Changes to a nanobody modelled against a Bradyrhizobium syntaxin N-terminal domain-containing protein

The nanobody covered a helical surface of its target, a syntaxin N-terminal domain-containing protein from Bradyrhizobium. This surface combined small and aliphatic side chains with acidic and basic ones. Nothing was measured in the laboratory: both the structures and the effects of the changes were computed predictions. Residues were numbered sequentially along each chain, without an antibody scheme.

Target sequence: MTELEVIAKNILGLKQLLRVAWEDLGSTHLGLSERREIRSQMRRAAADLHHALQDFQDEHDRLRKLHAEKCEKEAPRRVKLRLVD

Starting design: QVQLVESGGGLVQAGGSLRLSCAASRRTLSSRNVAWFRQAPGKEREFVAKIEGYDDSTTYGDSVKGRFTISRDKGKNTVYLQMDSLKPEDTAVYYCAARYYAFGDYDEDAYDYWGQGTQVTVSS

Structure prediction before any mutation:
């Protein structure tokens, strides 16, 4: 798996976790301790989702920079007129 | 790609101590879920210890509880496994594994990144 694929898999998993937790809070009669635990898990998952989205953007930017550097090394040269006085 | 690198393995006499280290090639292990697993020859890989990324809480396998300590280096990209009171039964290849999001787990399939392993041999 590439890094982007790993991060994307985790983003999807965190979204699923949040969806299930939200449904549980809205669809059943829960005790106070169960509700408190679900909300704690949701807060942690939401924070991780935020970080995973940032990490996805950072990895995407890293790959774009690496691709641009590789293209500069492999690109055909244009005539460098200002270097030829 | 993130790669984990273990170090600190070796040969030690029963009753001795070793400290294993795990570091990531890039993207820091700070605040990440990290676990140690081990595999003896001919056996399945087993959970040894984990440290949770969000609060540094720790959990240990029953066979190592009280003898091994997992910890995180403050401000560094390093997780340690301190192994004390070593027994011949602790002889195995030790693997570091990381899951950068969600929660740590006892199941090896939960972890996204793995090291190549470091050999620990405990002689009687």
């Amino acid at each position: 798996m590439t890094e982007l694929e790993v991060i994307a898999k985790n983003i999807l998993g965190l979204k699923q976790l949040l969806r299930v937790a939200w449904e549980d809070l809205g669809s059943t009669h829960l005790g106070l301790s169960e509700r408190r635990e679900i909300r704690s898990q949701m807060r942690r998952a939401a924070a991780d989702l935020h970080h995973a989205l940032q990490d996805f953007q950072d990895e995407h930017d890293r790959l774009r920079k690496l691709h641009a550097e590789k293209c500069e090394k492999e690109a055909p040269r244009r005539v460098k007129l200002r270097l030829v006085d | 790609q993130v790669q984990l690198v273990e170090s600190g393995g070796g040969l030690v006499q029963a009753g001795g101590s070793l400290r294993l280290s795990c570091a990531a090639s890039r993207r820091t292990l700070s605040s990440r879920n990290v676990a140690w697993f081990r595999q003896a020859p001919g056996k399945e890989r087993e959970f040894v210890a984990k440290i949770e990324g969000y609060d540094d809480s720790t959990t240990y396998g029953d066979s190592v509880k009280g003898r091994f300590t997992i910890s995180r280096d403050k401000g560094k990209n390093t997780v340690y496994l301190q192994m004390d009171s070593l027994k011949p039964e602790d002889t195995a290849v030790y693997y570091c594994a990381a899951r950068y999001y969600a929660f740590g787990d006892y199941d090896e399939d939960a972890y996204d990144y793995w090291g190549q392993g470091t050999q620990v041999t405990v002689s009687s």

At the start, the binder's CDR1 arginines R26, R27 and R32 formed salt bridges with an acidic patch comprising target E3, D55 and E59. In CDR3, Y101 lay against target I7, N10, A52 and D55, while binder D112 and Y113 met the helix near the target's N terminus. A script chose the changes, and each mutant was built on, and compared with, the best design so far.

1. The mutant Y54Q, F103Y, Y113N ranked lower than the starting design. Binder Y54 and F103 had rested against target R44, and binder Y113 had hydrogen-bonded to target E3 while covering E3 and V6. Replacing two rings with amides may have cost packing, but the mutant could not be placed reliably and no change was isolated.

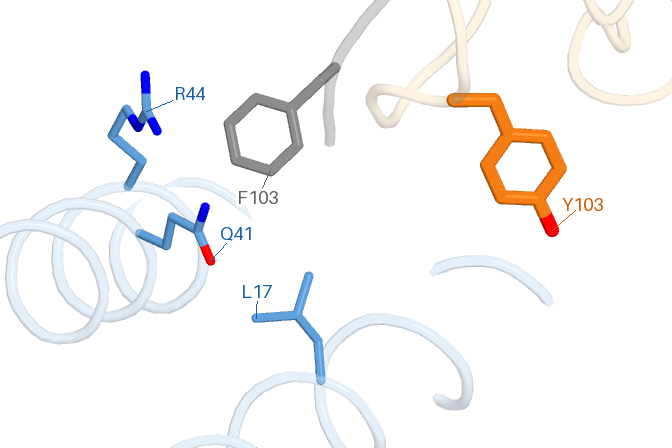
F103Y overlaid on the earlier pose, with the old side chain in gray, the new one in orange, and target L17, Q41 and R44 in blue. The close-ups each come from a single predicted structure, whose polar contacts are dashed; the discussion ignores those that don't recur across predictions.

2. Together, R32S, Y101I and D112N were predicted to impair binding. Binder R32 had paired with target D55, and binder D112 with target K9. Neutral replacements could not keep those salt bridges, nor could isoleucine keep the tyrosine's hydrogen bond to target D55. The new pose was uncertain, as was the share of each change.

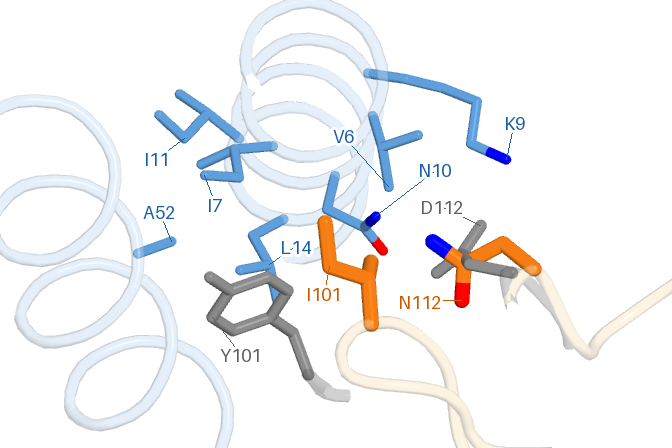
Y101I and D112N overlaid on the earlier pose, near target V6, I7, K9, N10 and A52.

3. Combining R27S, Y101D and D112M also lowered the ranking. Binder R27 had bridged target E3 and D55, and binder D112 had bridged target K9. Both charges were removed, and an acid replaced a ring lying beside target D55. Lost attraction and new repulsion were plausible causes, although no dependable complex was obtained.

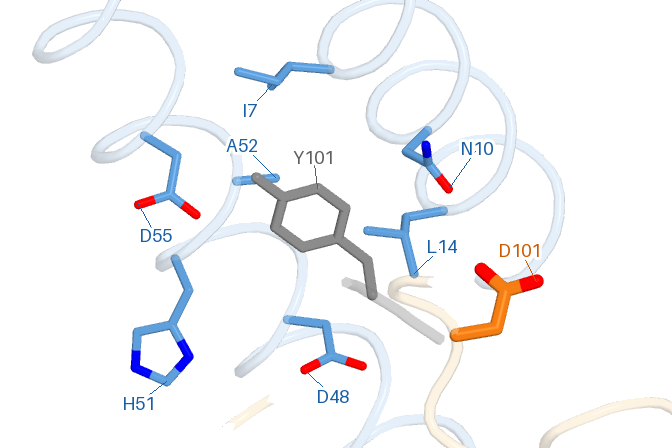
Y101D superimposed on the earlier pose, among target I7, N10, A52 and D55.

4. With Y54Q, D112S and Y113L, the nanobody ranked lower, leaving the starting sequence as the best design so far. Serine lacked the charge that had engaged target K9, leucine the hydroxyl that had reached target E3, and glutamine the ring that had met target R44. An unresolved pose left these as possible explanations only.

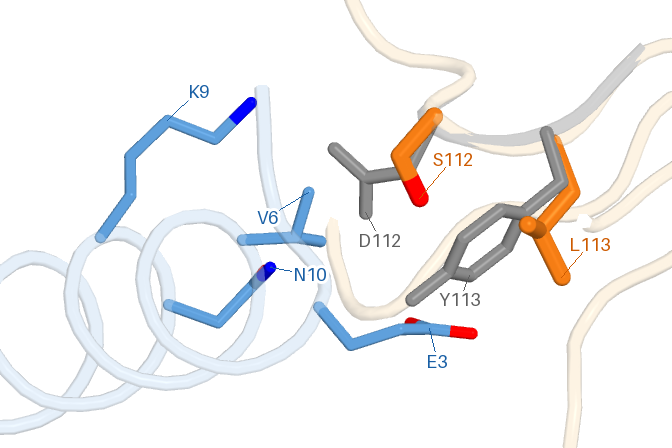
D112S and Y113L laid onto the earlier pose, beside target E3, V6, K9 and N10.

5. R32K, N33H and G53S were predicted to improve binding greatly, and all were carried forward. Binder K32 kept the salt bridge to target D55, while binder S53, like the glycine, had no steady contact. Binder H33 packed against and hydrogen-bonded to target D48, whereas the shorter asparagine had no stable partner. The pose also shifted: binder R27 gained contacts with target D55 and E59, and binder S31 with target H51. Binder R26 lost its bridge to target E3, and binder Y101 lost its packing on target A52 and its hydrogen bond to D55. The histidine offered a plausible reason for the gain but was not tested alone.

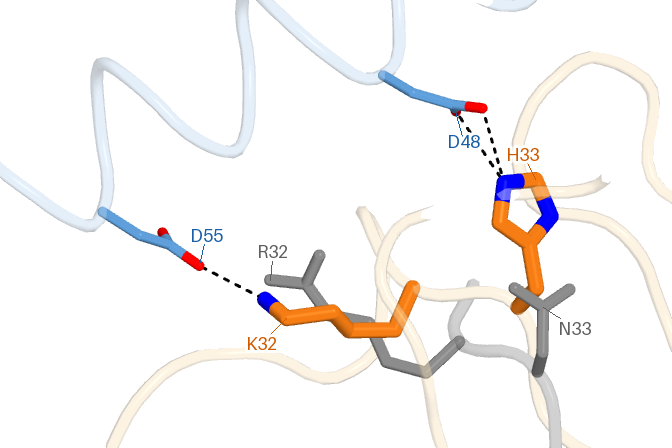
R32K and N33H with target D48 and D55.

6. The mutant Y54R, F103L, D112N ranked far lower than the best design so far. In the shifted pose, binder Y54 had lain on target R44 and A47, and binder F103 on target L17 and Q41. The new arginine may have been repelled by target R44, and asparagine gave up the charge facing target K9. No reliable pose was available to check either idea.

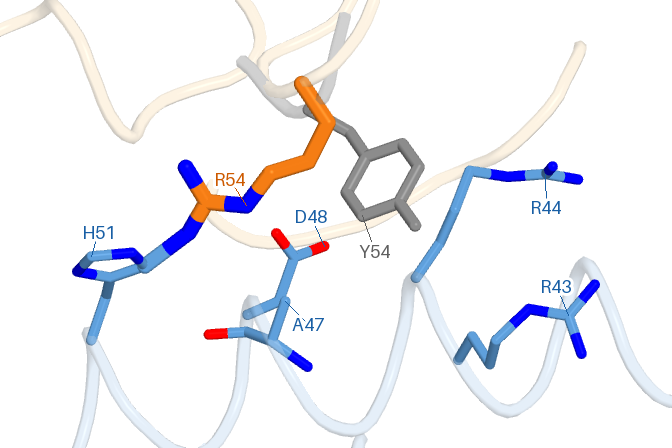
Y54R with target R43, R44, A47, D48 and H51.

7. A large drop in rank followed H33Y, Y101L and Y113P. Binder Y101 had by then settled against target N10, G13, L14 and L17, hydrogen-bonding to the L14 backbone. The mutant removed that hydroxyl, enlarged the residue facing target D48, and exchanged the ring on target E3 and V6 for a backbone-constraining proline. Its placement was too doubtful to distinguish these effects.

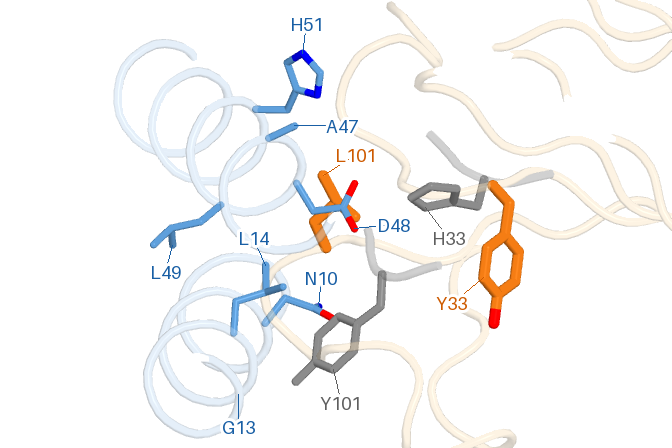
Y101L and H33Y overlaid on the earlier pose, near target N10, G13, L14, D48 and H51.

8. Y101I alone was predicted to improve binding and was retained. Isoleucine still touched target N10 and L14 but gave up G13, L17 and the backbone hydrogen bond, so the contacts did not readily explain the gain. A compact, branched side chain may have fitted the helix more comfortably. The same change had appeared in the lower-ranking mutant 2, but with other changes and before the pose shifted.

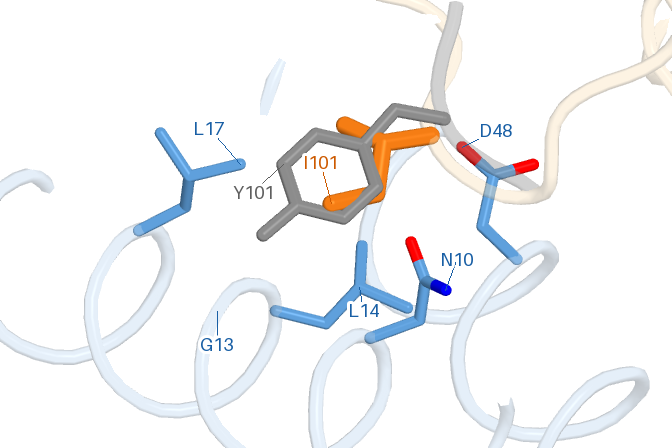
Y101I with target N10, G13, L14, L17 and D48.

9. S53T, Y100L and I101L together ranked far lower. Binder S53 had only grazed target H51, but binder Y100 had packed against target I7, N10, A52 and D55 and hydrogen-bonded to D55, filling the site originally held by binder Y101. Leucine probably filled it less well than a ring, although the pose was undetermined and the other changes may have contributed.

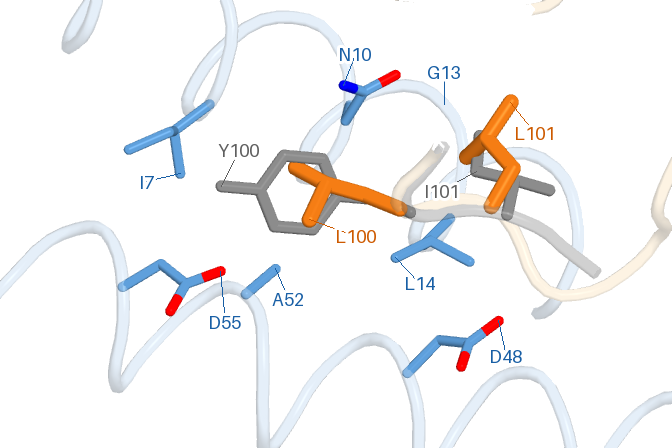
Y100L and I101L among target I7, N10, L14, A52 and D55.

10. The combination I101F, F103Y, Y113D was predicted to impair binding severely. It returned a bulky ring to the position facing target N10 and L14, and added a hydroxyl to the ring on target Q41 and R44. It also replaced a hydrogen-bond partner of target E3 with an acid that might repel it. No trustworthy arrangement of the chains emerged.

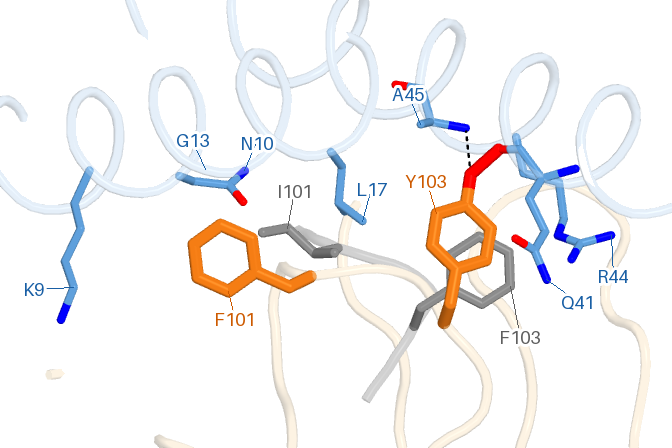
I101F and F103Y with target N10, G13, L17, Q41 and R44.

11. S31D, I101F and D112R ranked far below the best design so far. Binder S31 had touched target H51, and binder I101 target N10 and L14. The clearest chemical liability was at binder position 112, where a positive charge replaced the acidic partner of target K9. This remained an inference, since the mutant had no well-defined pose.

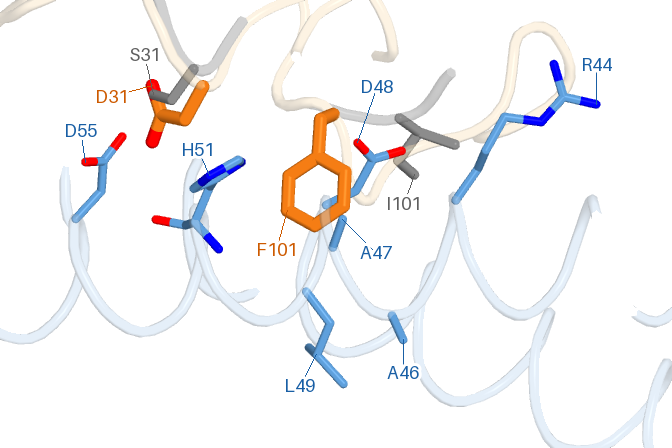
I101F and S31D superimposed on the earlier pose, near target R44, D48, H51 and D55.

12. The mutant A102N, G104D, A110D ranked higher and became the best design so far. Binder N102 kept the backbone hydrogen bond to target D48, and neither aspartate made a lasting contact. Elsewhere, binder I101 gained target G13 and binder F103 lost target Q41. These small differences left the gain largely unexplained, though the changes may have favored a suitable CDR3 shape.

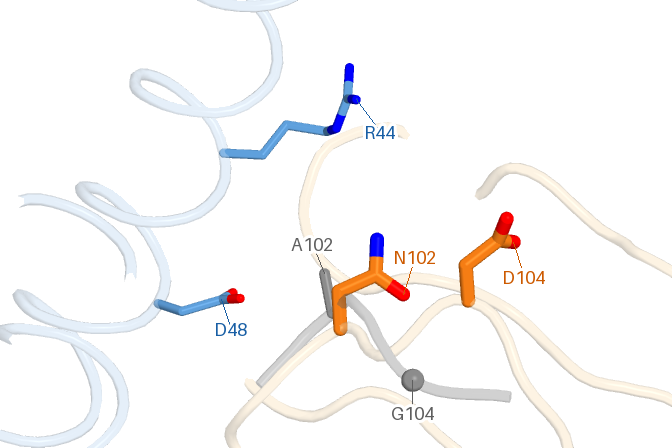
A102N and G104D with target R44 and D48.

13. On its own, N102T was predicted to impair binding greatly. The backbone hydrogen bond to target D48 survived, and only the contact between binder I101 and target G13 disappeared, which seemed little for so large an effect. Unlike alanine and asparagine, threonine branches at its beta carbon, and this may have strained the loop.

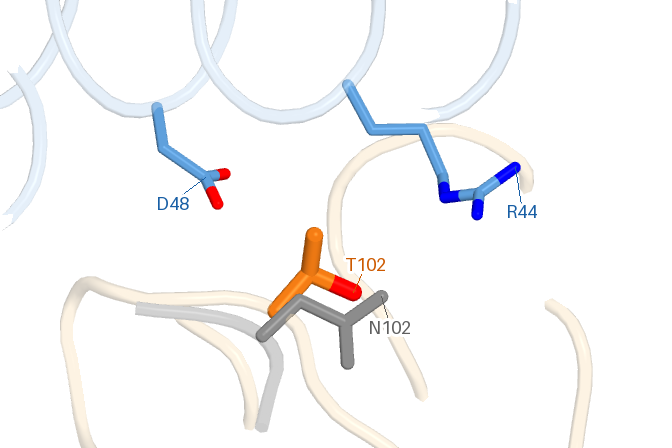
N102T with target R44 and D48.

14. R27K, S31E and D112F gave a lower-ranking design. Although still positive, binder K27 lost the arginine's salt bridges to target E3 and E59 and its packing on D55. Binder F112 lay against target V6, K9 and N10 without the former salt bridge or hydrogen bond. Binder E31 stayed on target H51, while binder I101 left target N10. The added packing apparently did not compensate for the lost polar interactions.

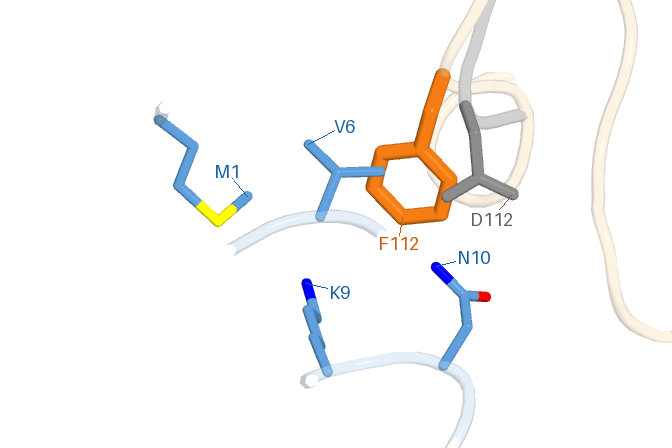
D112F with target M1, V6, K9 and N10.

15. Y100F left the ranking essentially unchanged, and tyrosine was kept. Phenylalanine preserved the packing on target I7, N10, A52 and D55 but could not hydrogen-bond to D55, and binder I101 lost touch with target N10. The ring therefore seemed to matter more than its hydroxyl.

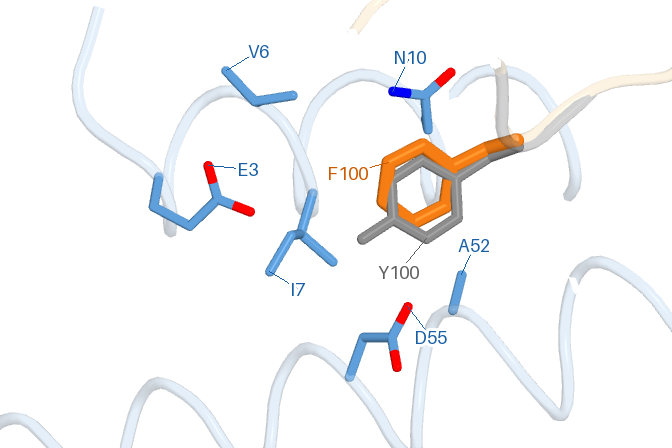
Y100F among target I7, N10, A52 and D55.

16. The single change D112K ranked far lower. The aspartate had packed against target V6, formed a salt bridge with K9 and hydrogen-bonded to N10. With lysine there, no convincing complex was found. Repulsion from target K9 was the likely reason, suggesting that D112R had also contributed to the drop in mutant 11.

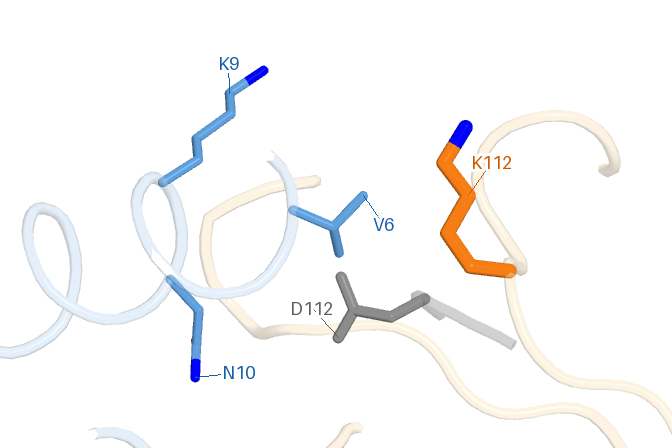
D112K with target V6, K9 and N10.

17. Y100R, N102I and Y113D were predicted to impair binding sharply and were not kept. They removed the ring lying on target I7 and A52, introduced beta branching where the binder's backbone met target D48, and set an acid beside target E3. Each echoed an earlier suspected liability, but the pose was unreliable and their effects could not be separated.

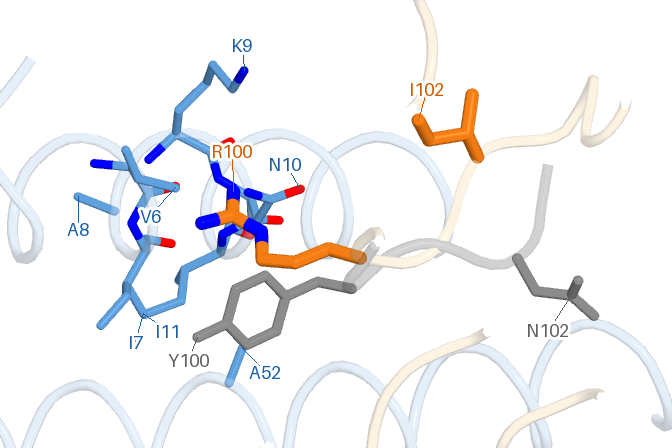
Y100R and N102I overlaid on the earlier pose, near target V6, I7, N10 and A52.

The best design overall was mutant 12, carrying R32K, N33H, G53S, Y101I, A102N, G104D and A110D. It ranked far higher than the start, and its interface was predicted with confidence.

Final design: QVQLVESGGGLVQAGGSLRLSCAASRRTLSSKHVAWFRQAPGKEREFVAKIESYDDSTTYGDSVKGRFTISRDKGKNTVYLQMDSLKPEDTAVYYCAARYINFDDYDEDDYDYWGQGTQVTVSS

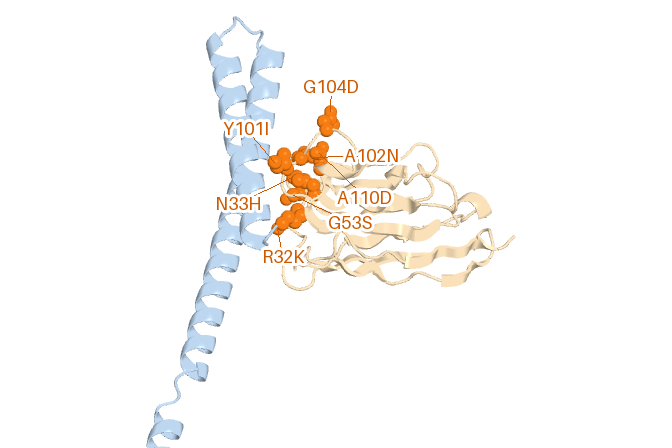
The final complex, with the target in pale blue, the binder in pale orange, and side chains that differ from the start as orange spheres.

The predictions favored a binder that met the target's acids with basic and hydrogen-bonding side chains in CDR1. Binder R27 engaged target E3 and E59, binder R26 target E59, binder K32 target D55, and binder H33 target D48. Binder S31 added packing on target H51, and binder Y54 on target R44 and A47. None of these positions was varied alone, so their individual requirements remained tentative.

In CDR3, single changes gave firmer guidance. The predictions favored an aromatic ring at binder position 100, with or without a hydroxyl, over target I7, N10, A52 and D55. They preferred isoleucine to tyrosine at 101, asparagine to threonine at 102, and an acid at 112 facing target K9. Tyrosine at binder position 113 suited target E3 and V6, although it was only replaced alongside other changes. The clearest things to avoid were a positive charge at binder position 112 and threonine, perhaps any beta-branched residue, at 102. Combined changes also argued, less firmly, against an acid at 113 or the loss of the ring at 100.